Substitutions in a minibinder against a YceI family protein

The target is a YceI family protein from Flavobacteriaceae: MKLKLIIVFCLSVFSVSSQELTQNSASVDFKIKNMGFNVDGFFSDVKIATNFKSNDLENSYIKGVINVTSIDTDIKKRDKHLLTADYFEAETFPFIKLSSKKIERKASNKYLLTASLTIKKTTKTIVIPLEIIESANSIAIKSSFSINRLDYEVGTSSWVLSDIVKIQINYTGNK

The starting design is a 70-residue minibinder with three helices: DELAQRFIDRARADQDYARRNHKKITAKQFEDLIYPVEFVRYDFRKYPEAVAAANELIDLLKKYLAEARQ

Predicted structure:
Amino acid sequence: MKLKLIIVFCLSVFSVSSQELTQNSASVDFKIKNMGFNVDGFFSDVKIATNFKSNDLENSYIKGVINVTSIDTDIKKRDKHLLTADYFEAETFPFIKLSSKKIERKASNKYLLTASLTIKKTTKTIVIPLEIIESANSIAIKSSFSINRLDYEVGTSSWVLSDIVKIQINYTGNK
Amino acid sequence: DELAQRFIDRARADQDYARRNHKKITAKQFEDLIYPVEFVRYDFRKYPEAVAAANELIDLLKKYLAEARQ
């Protein structure tokens, strides 16, 4: 009883002082060229955890987890193919993970995120732009950037499938 | 229409590239090209000439894949 009460009290105090926002929406969309034509896709199972405060960037963090099996490119056979060992190898690596290392202000509502991105067995440090709009009760985060899929061993070099994947992230959370 | 013609031209250029270079291309590389081409063929499925060009490329890739595996 006494120990459980202390734990609940400490968690309550911690939650009030540094509480994460409640995710309202999160999306990750991607584009890649195949034979020079855009292929659009997204992941439908995206969790983004953040305590972002524009006046306390040093204690602010952003973490993201994507369930790889939630991939949707509008063609079921392609979605299955992307889960195989040659691509995401989802049975072994079911999640794509991002973890912030540093958030820097660059201008009003503009930030630079340094983060670890893990896809399959590969973790790379990336630097991506964020647009963050704070309002009284919510935060909106947007980012557009590119990655090279070969850096993460997602498929092999190809003369028909581009190495470059364009990413769009959108998040809204409640304070 | 314009995009379908671009695809037909690209598929024919890729056939020519494969013919010129097939002895330098590995079985794995050929194998990894087939699904990407099949998926673009699906995007142009309403254009018979585009589907035909895609099928010609796929058949050529499968031929060279079989040769590379021997």
């Amino acid at each position: 009883m006494k120990l459980k009460l202390i734990i609940v009290f400490c968690l309550s105090v911690f939650s009030v002082s540094s509480q994460e926002l409640t995710q309202n929406s999160a999306s990750v969309d991607f584009k890649i060229k195949n034979m020079g034509f855009n292929v659009d896709g997204f992941f439908s199972d995206v969790k983004i955890a953040t305590n972002f405060k524009s006046n306390d960037l040093e204690n602010s963090y952003i973490k993201g987890v994507i369930n790889v099996t939630s991939i949707d490119t509008d063609i079921k056979k392609r979605d299955k193919h992307l889960l195989t060992a040659d691509y995401f190898e989802a049975e072994t690596f079911p999640f794509i993970k991002l973890s912030s290392k540093k958030i820097e202000r660059k201008a009003s509502n503009k930030y630079l995120l340094t983060a670890s991105l893990t896809i399959k067995k590969t973790t790379k440090t990336i630097v991506i732009p964020l647009e963050i709009i704070e309002s009284a009760n919510s935060i909106a985060i947007k980012s557009s950037f590119s990655i090279n899929r070969l850096d993460y061993e997602v498929g092999t070099s190809s003369w028909v499938l581009s190495d470059i994947v364009k990413i769009q992230i959108n998040y809204t959370g409640n304070k | 229409d314009e995009l379908a013609q671009r695809f037909i031209d690209r598929a024919r250029a890729d056939q020519d590239y494969a013919r010129r270079n097939h002895k330098k291309i590995t079985a794995k590389q050929f194998e990894d090209l087939i699904y990407p081409v099949e998926f673009v063929r699906y995007d142009f499925r309403k254009y018979p000439e585009a589907v035909a060009a895609a099928n010609e490329l796929i058949d050529l890739l499968k031929k060279y894949l079989a040769e590379a595996r021997q």

The site combines exposed hydrophobic side chains with a polar flank. On the target, loop residue M35 and strand residue F37 meet the binder's first and second helices, while another loop presents W159 and V160. The flank comprises I75, the helical residues K77, R78 and H81, and D86, which forms a salt bridge with binder K28. All structures and binding effects here are model predictions, and experiments might show otherwise. Each trial modifies the reference, meaning the best design so far, and substitutions always refer to the binder.

In trial 1, R6Y+F39P seems highly unfavorable to predicted binding. In the reference, R6 on the first helix lies against target F37, and F39 on the second packs against target I75, K77, R78 and H81. The variant cannot be placed on the target reliably. Proline removes a broadly engaged ring and may distort the helix, but we cannot separate its effect from the tyrosine's.

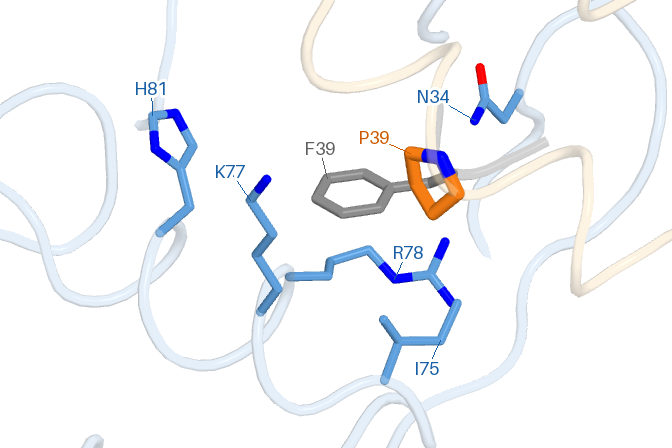
F39P near target I75, K77, R78 and H81, with the old side chain gray, the new one orange and target residues blue. Dashes in these pictures mark polar contacts in a single prediction; only those that persist from model to model count as bonds in the text.

The L33P+F44L variant of trial 2 is predicted to engage the target far less strongly than the reference. Both positions are on the second helix, where L33 touches target W159 and V160 and F44 touches target F37. Again no dependable bound arrangement emerges. Proline lacks the amide hydrogen a helix needs, and leucine gives up an aromatic pairing, so either could be responsible.

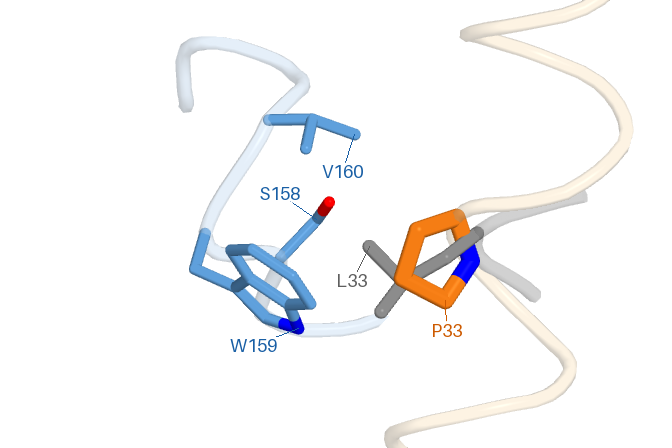
L33P beside target S158, W159 and V160.

Relative to the reference, D14Q in trial 3 makes the modelled interaction much weaker. D14, on the first helix, only grazes target M35, W159 and V160, yet with glutamine the binder has no well-defined position on the target. Length or charge may matter, but such light contacts do not explain so large a loss.

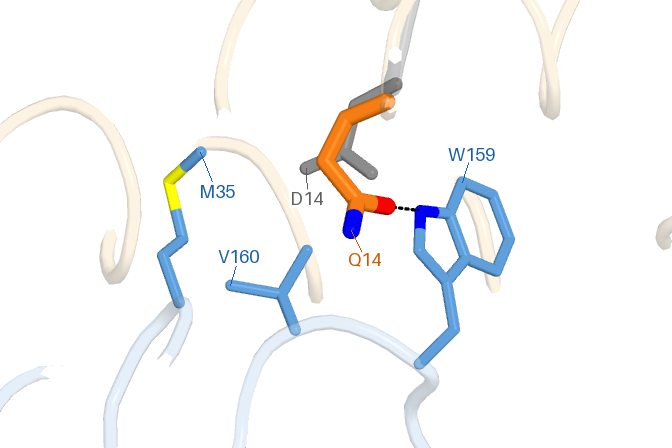
D14Q with target M35, W159 and V160.

In the model, V40A in trial 4 appears to leave the binder far better at binding. V40, on the second helix, presses against target N34 and M35, whereas alanine just brushes them, and binder D43 gains a salt bridge to target R78. The smaller side chain may let the helix settle more comfortably, and alanine also suits a helix better than β-branched valine. This variant becomes the reference.

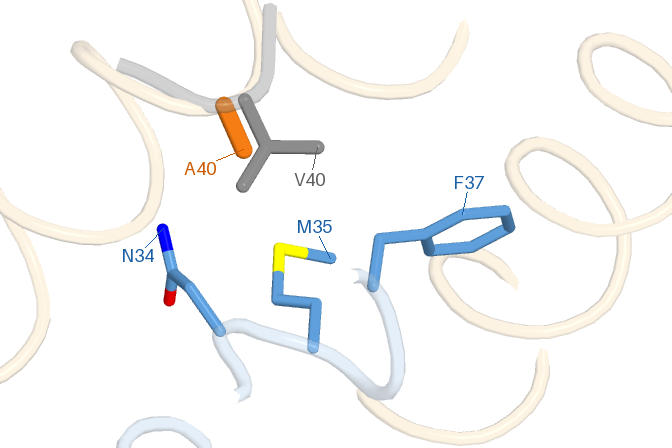
V40A facing target N34, M35 and F37.

F7D+R10Y, in trial 5, looks very unfavorable to computed binding. On the first helix, F7 covers target M35 and F37, which aspartate hardly reaches. R10 packs against target M35 and hydrogen bonds to the backbone of W159; tyrosine contacts M35 and G36 but lacks that bond. Binder R6 also leaves target F37, and new packing by binder D14, A40 and D43 does not compensate. A carboxylate on a hydrophobic patch and a lost hydrogen bond are both plausible costs.

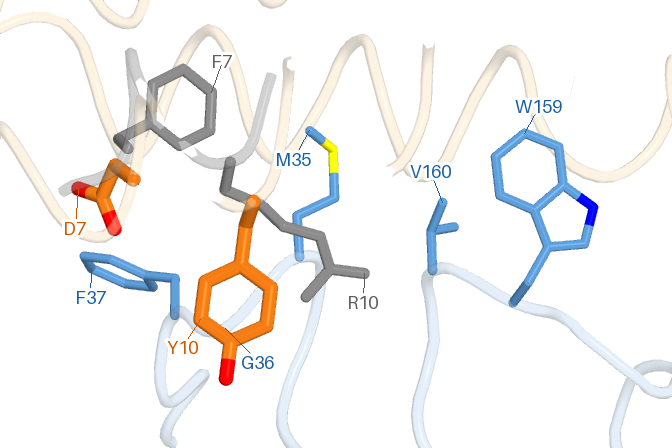
F7D+R10Y near target M35, G36, F37 and W159.

The V37L variant of trial 6 is expected to bind much less strongly than the reference. V37, on the second helix, rests on target M35, and leucine keeps that contact while also reaching target V160. The added contact brings no benefit, perhaps because the space between these loops is too tight for a longer side chain.

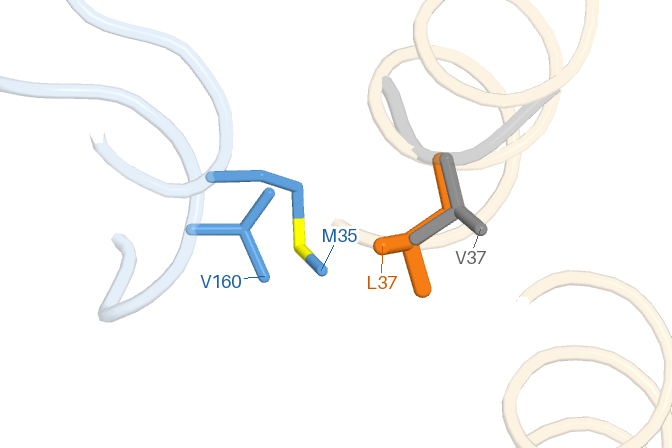
V37L next to target M35 and V160.

Compared with the reference, F44T in trial 7 greatly weakens the predicted interaction. Threonine still touches target F37, but binder R6 loses its contact there, while binder L57 comes against target M35. A small polar side chain probably cannot cover F37 as a phenyl ring does, and the neighboring packing shifts.

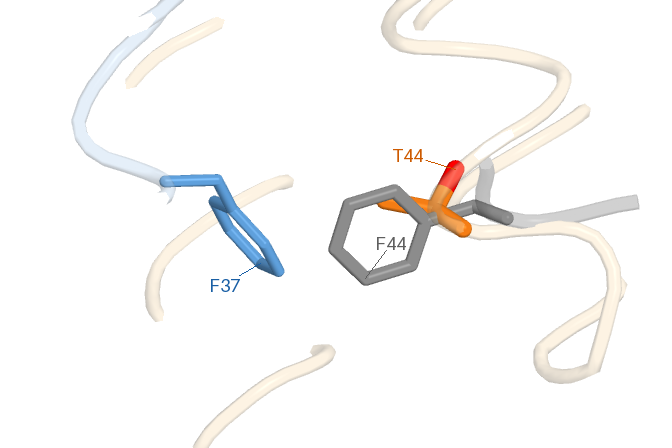
F44T against target F37.

In trial 8, D14L appears to make the modelled binder far worse at binding. Leucine packs against target M35 and V160, which aspartate only skims. A hydrophobic residue might seem suited to these neighbors, but both leucine and glutamine fare badly, suggesting that the position needs something small or acidic.

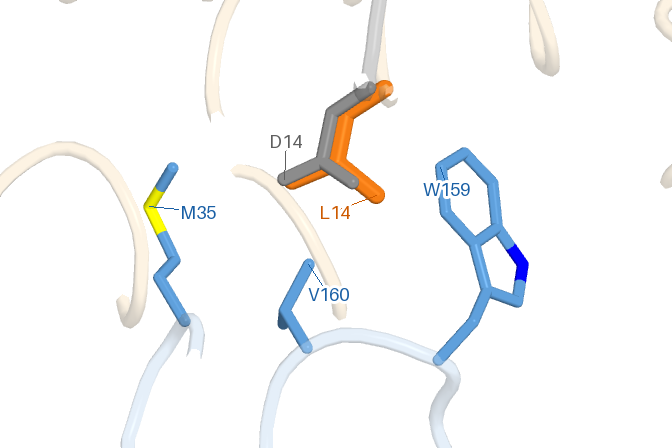
D14L among target M35, W159 and V160.

F39Y, in trial 9, seems inconsequential for predicted binding. Tyrosine preserves the packing on target I75, K77 and R78, and hydrogen bonds to H81 where phenylalanine simply packs. The ring probably does most of the work, with the new bond perhaps only repaying the hydroxyl's loss of water. The reference keeps F39.

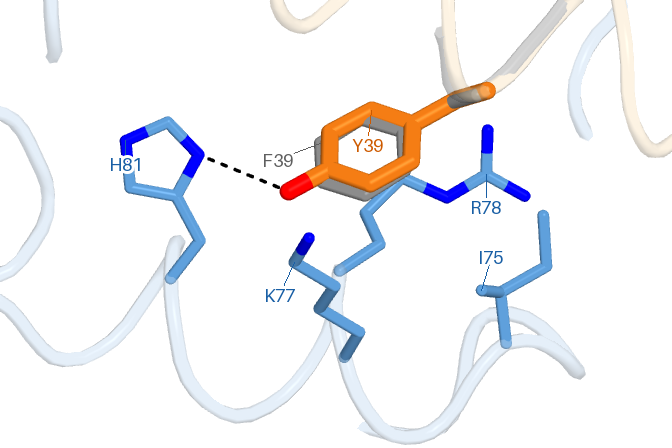
F39Y alongside target I75, K77, R78 and H81.

The A66E variant of trial 10 is computed to engage the target about as strongly as the reference. This position on the third helix makes no persistent target contact with either side chain, which fits the indifference to added charge. Alanine stays.

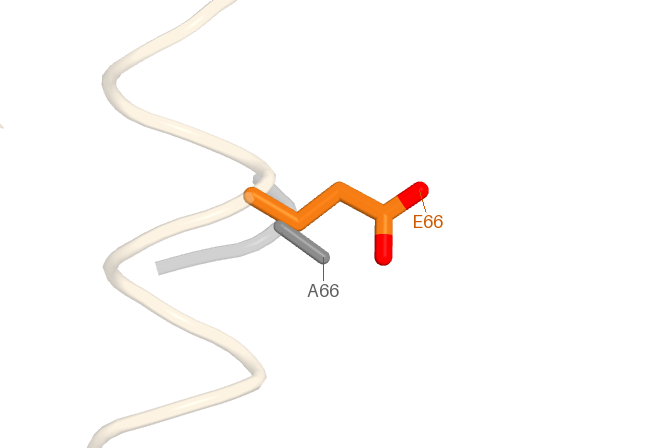
A66E, with no target residue close enough to be drawn.

Relative to the reference, R20K+Y42E in trial 11 makes the predicted interaction stronger. Position 20, on the first helix, has no lasting target contact before or after. Position 42, on the second, packs against target I75 as either tyrosine or glutamate. A negative charge may suit the nearby target K77 and R78, but no new salt bridge appears and neither substitution is tested alone. Both enter the reference.

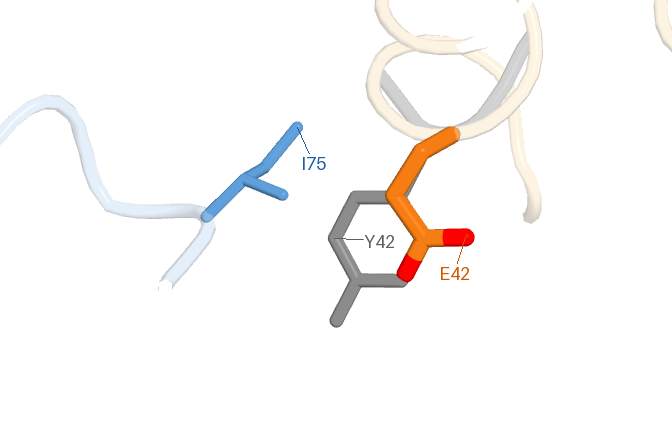
Y42E beside target I75.

In the model, L3M+L61Y in trial 12 leaves the binder much worse at binding. Methionine on the first helix keeps leucine's contact with target F37. On the third helix, tyrosine retains the packing on target W159 and adds a hydrogen bond to it, but binder A18 loses touch with that tryptophan. The bulkier ring may displace W159, although the methionine could also contribute.

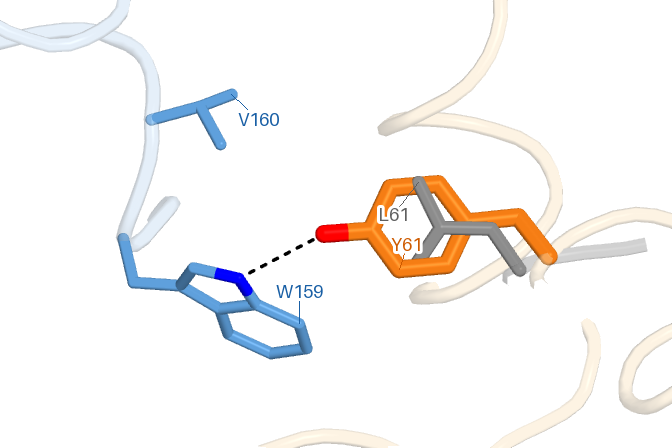
L61Y near target W159 and V160.

P36N, in trial 13, seems favorable to predicted binding. This second-helix position keeps its backbone hydrogen bond to target N34, while its packing moves from target V160 to L161. Binder D32 trades a hydrogen bond to target T156 for one to Y87, and no longer sits close to the like charge of target D86. Removing proline may relax the helix and so relieve that repulsion. The reference now carries N36.

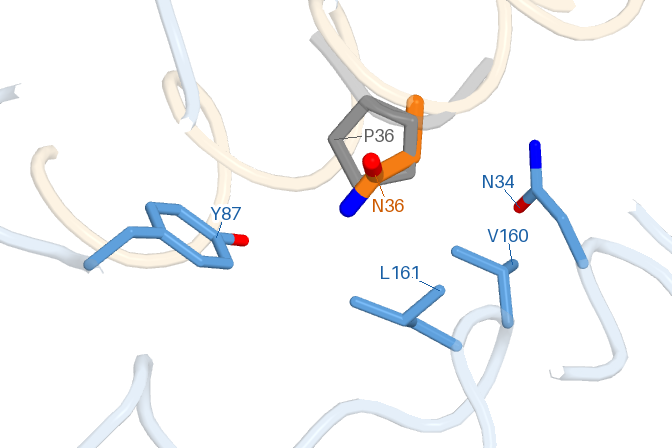
P36N with target N34, Y87, V160 and L161.

The D43W variant of trial 14 is predicted to hold the target far less strongly than the reference. Tryptophan on the second helix spreads across target N34, F37 and V39 but forfeits aspartate's salt bridge to R78. Binder A40 comes against target M35, and a hydrogen bond that binder D14 makes to target W159 in the current reference disappears. The charge pair is probably worth more than the added packing, and the large ring may also shift the binder.

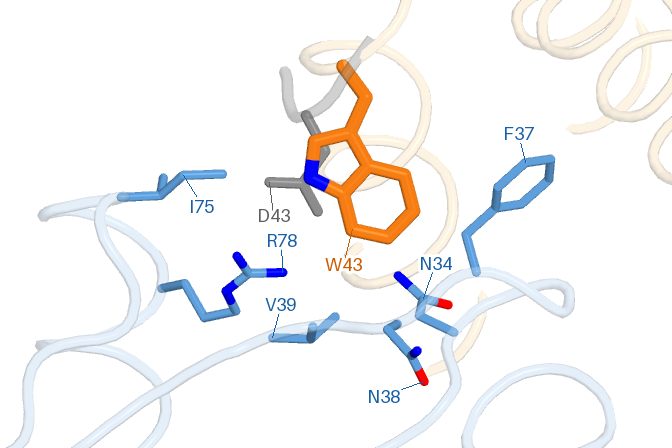
D43W amid target N34, F37, V39 and R78.

Against the reference, I25L in trial 15 makes the computed interaction neither appreciably stronger nor weaker. Either isomer packs on target W159 from the loop between the first two helices. The hydrogen bond from binder D14 to W159 is lost here too, so that bond alone is unlikely to explain the preference for aspartate at 14. I25 is retained.

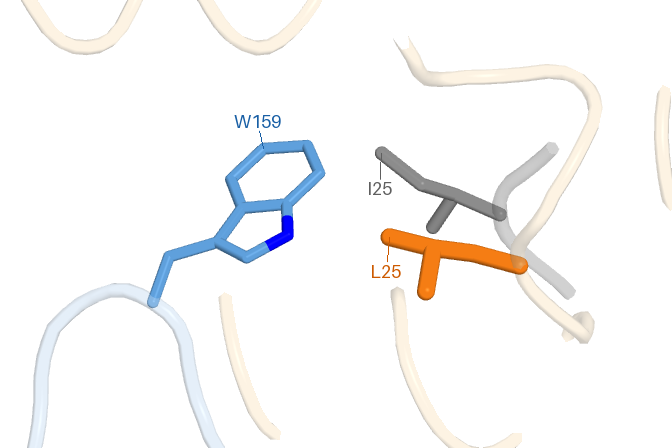
I25L against target W159.

In trial 16, Y35L appears to leave the modelled binder about equally good at binding. Leucine on the second helix packs against target H81 as tyrosine does, suggesting that this contact needs neither a ring nor a hydroxyl. The reference keeps Y35.

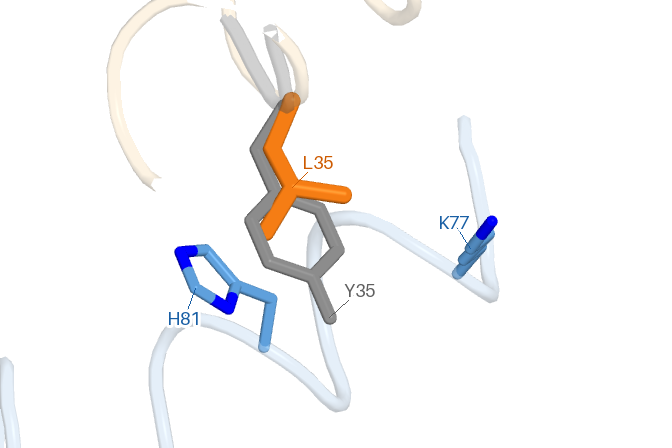
Y35L near target K77 and H81.

The best design overall carries R20K+P36N+V40A+Y42E. It has a confidently modelled interface and is predicted to bind far better than the starting design: DELAQRFIDRARADQDYARKNHKKITAKQFEDLIYNVEFAREDFRKYPEAVAAANELIDLLKKYLAEARQ

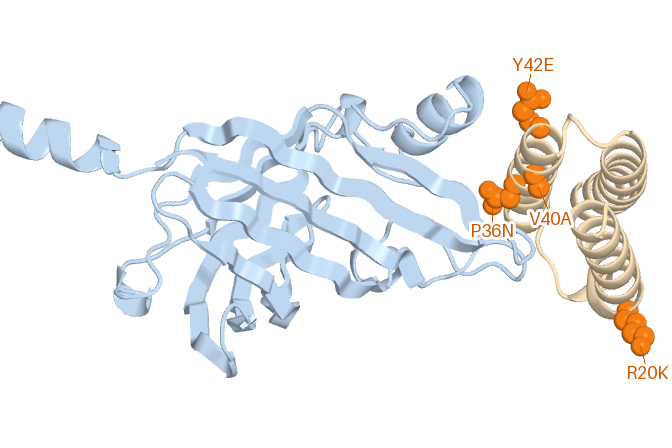
The final complex, with the target pale blue, the binder pale orange and side chains that differ from the start shown as orange spheres.

The predictions favor a binder that covers the target's exposed hydrophobic residues without crowding them. Target M35 and F37 are met by binder L3, R6, F7, V37 and F44, with a preference for an aromatic ring at 44, compact valine at 37 and alanine at nearby 40. Target W159 is surrounded by binder Y17, A18, I25 and L33, with R10 bonding to its backbone and aspartate preferred at 14.

On the polar flank, the models favor complementary charges: binder D43 with target R78, and binder K28 with target D86, from which binder D32 is probably best kept apart. Phenylalanine or tyrosine serves at 39, tyrosine or leucine at 35, and asparagine outperforms proline at 36. Glutamate at 42 is supported only in combination with K20. The changes to avoid are extra bulk at 14, 37 or 43, a small polar residue at 44 and, on the less direct evidence of paired substitutions, new prolines in the second helix, charge at 7 or a large ring at 10 or 61.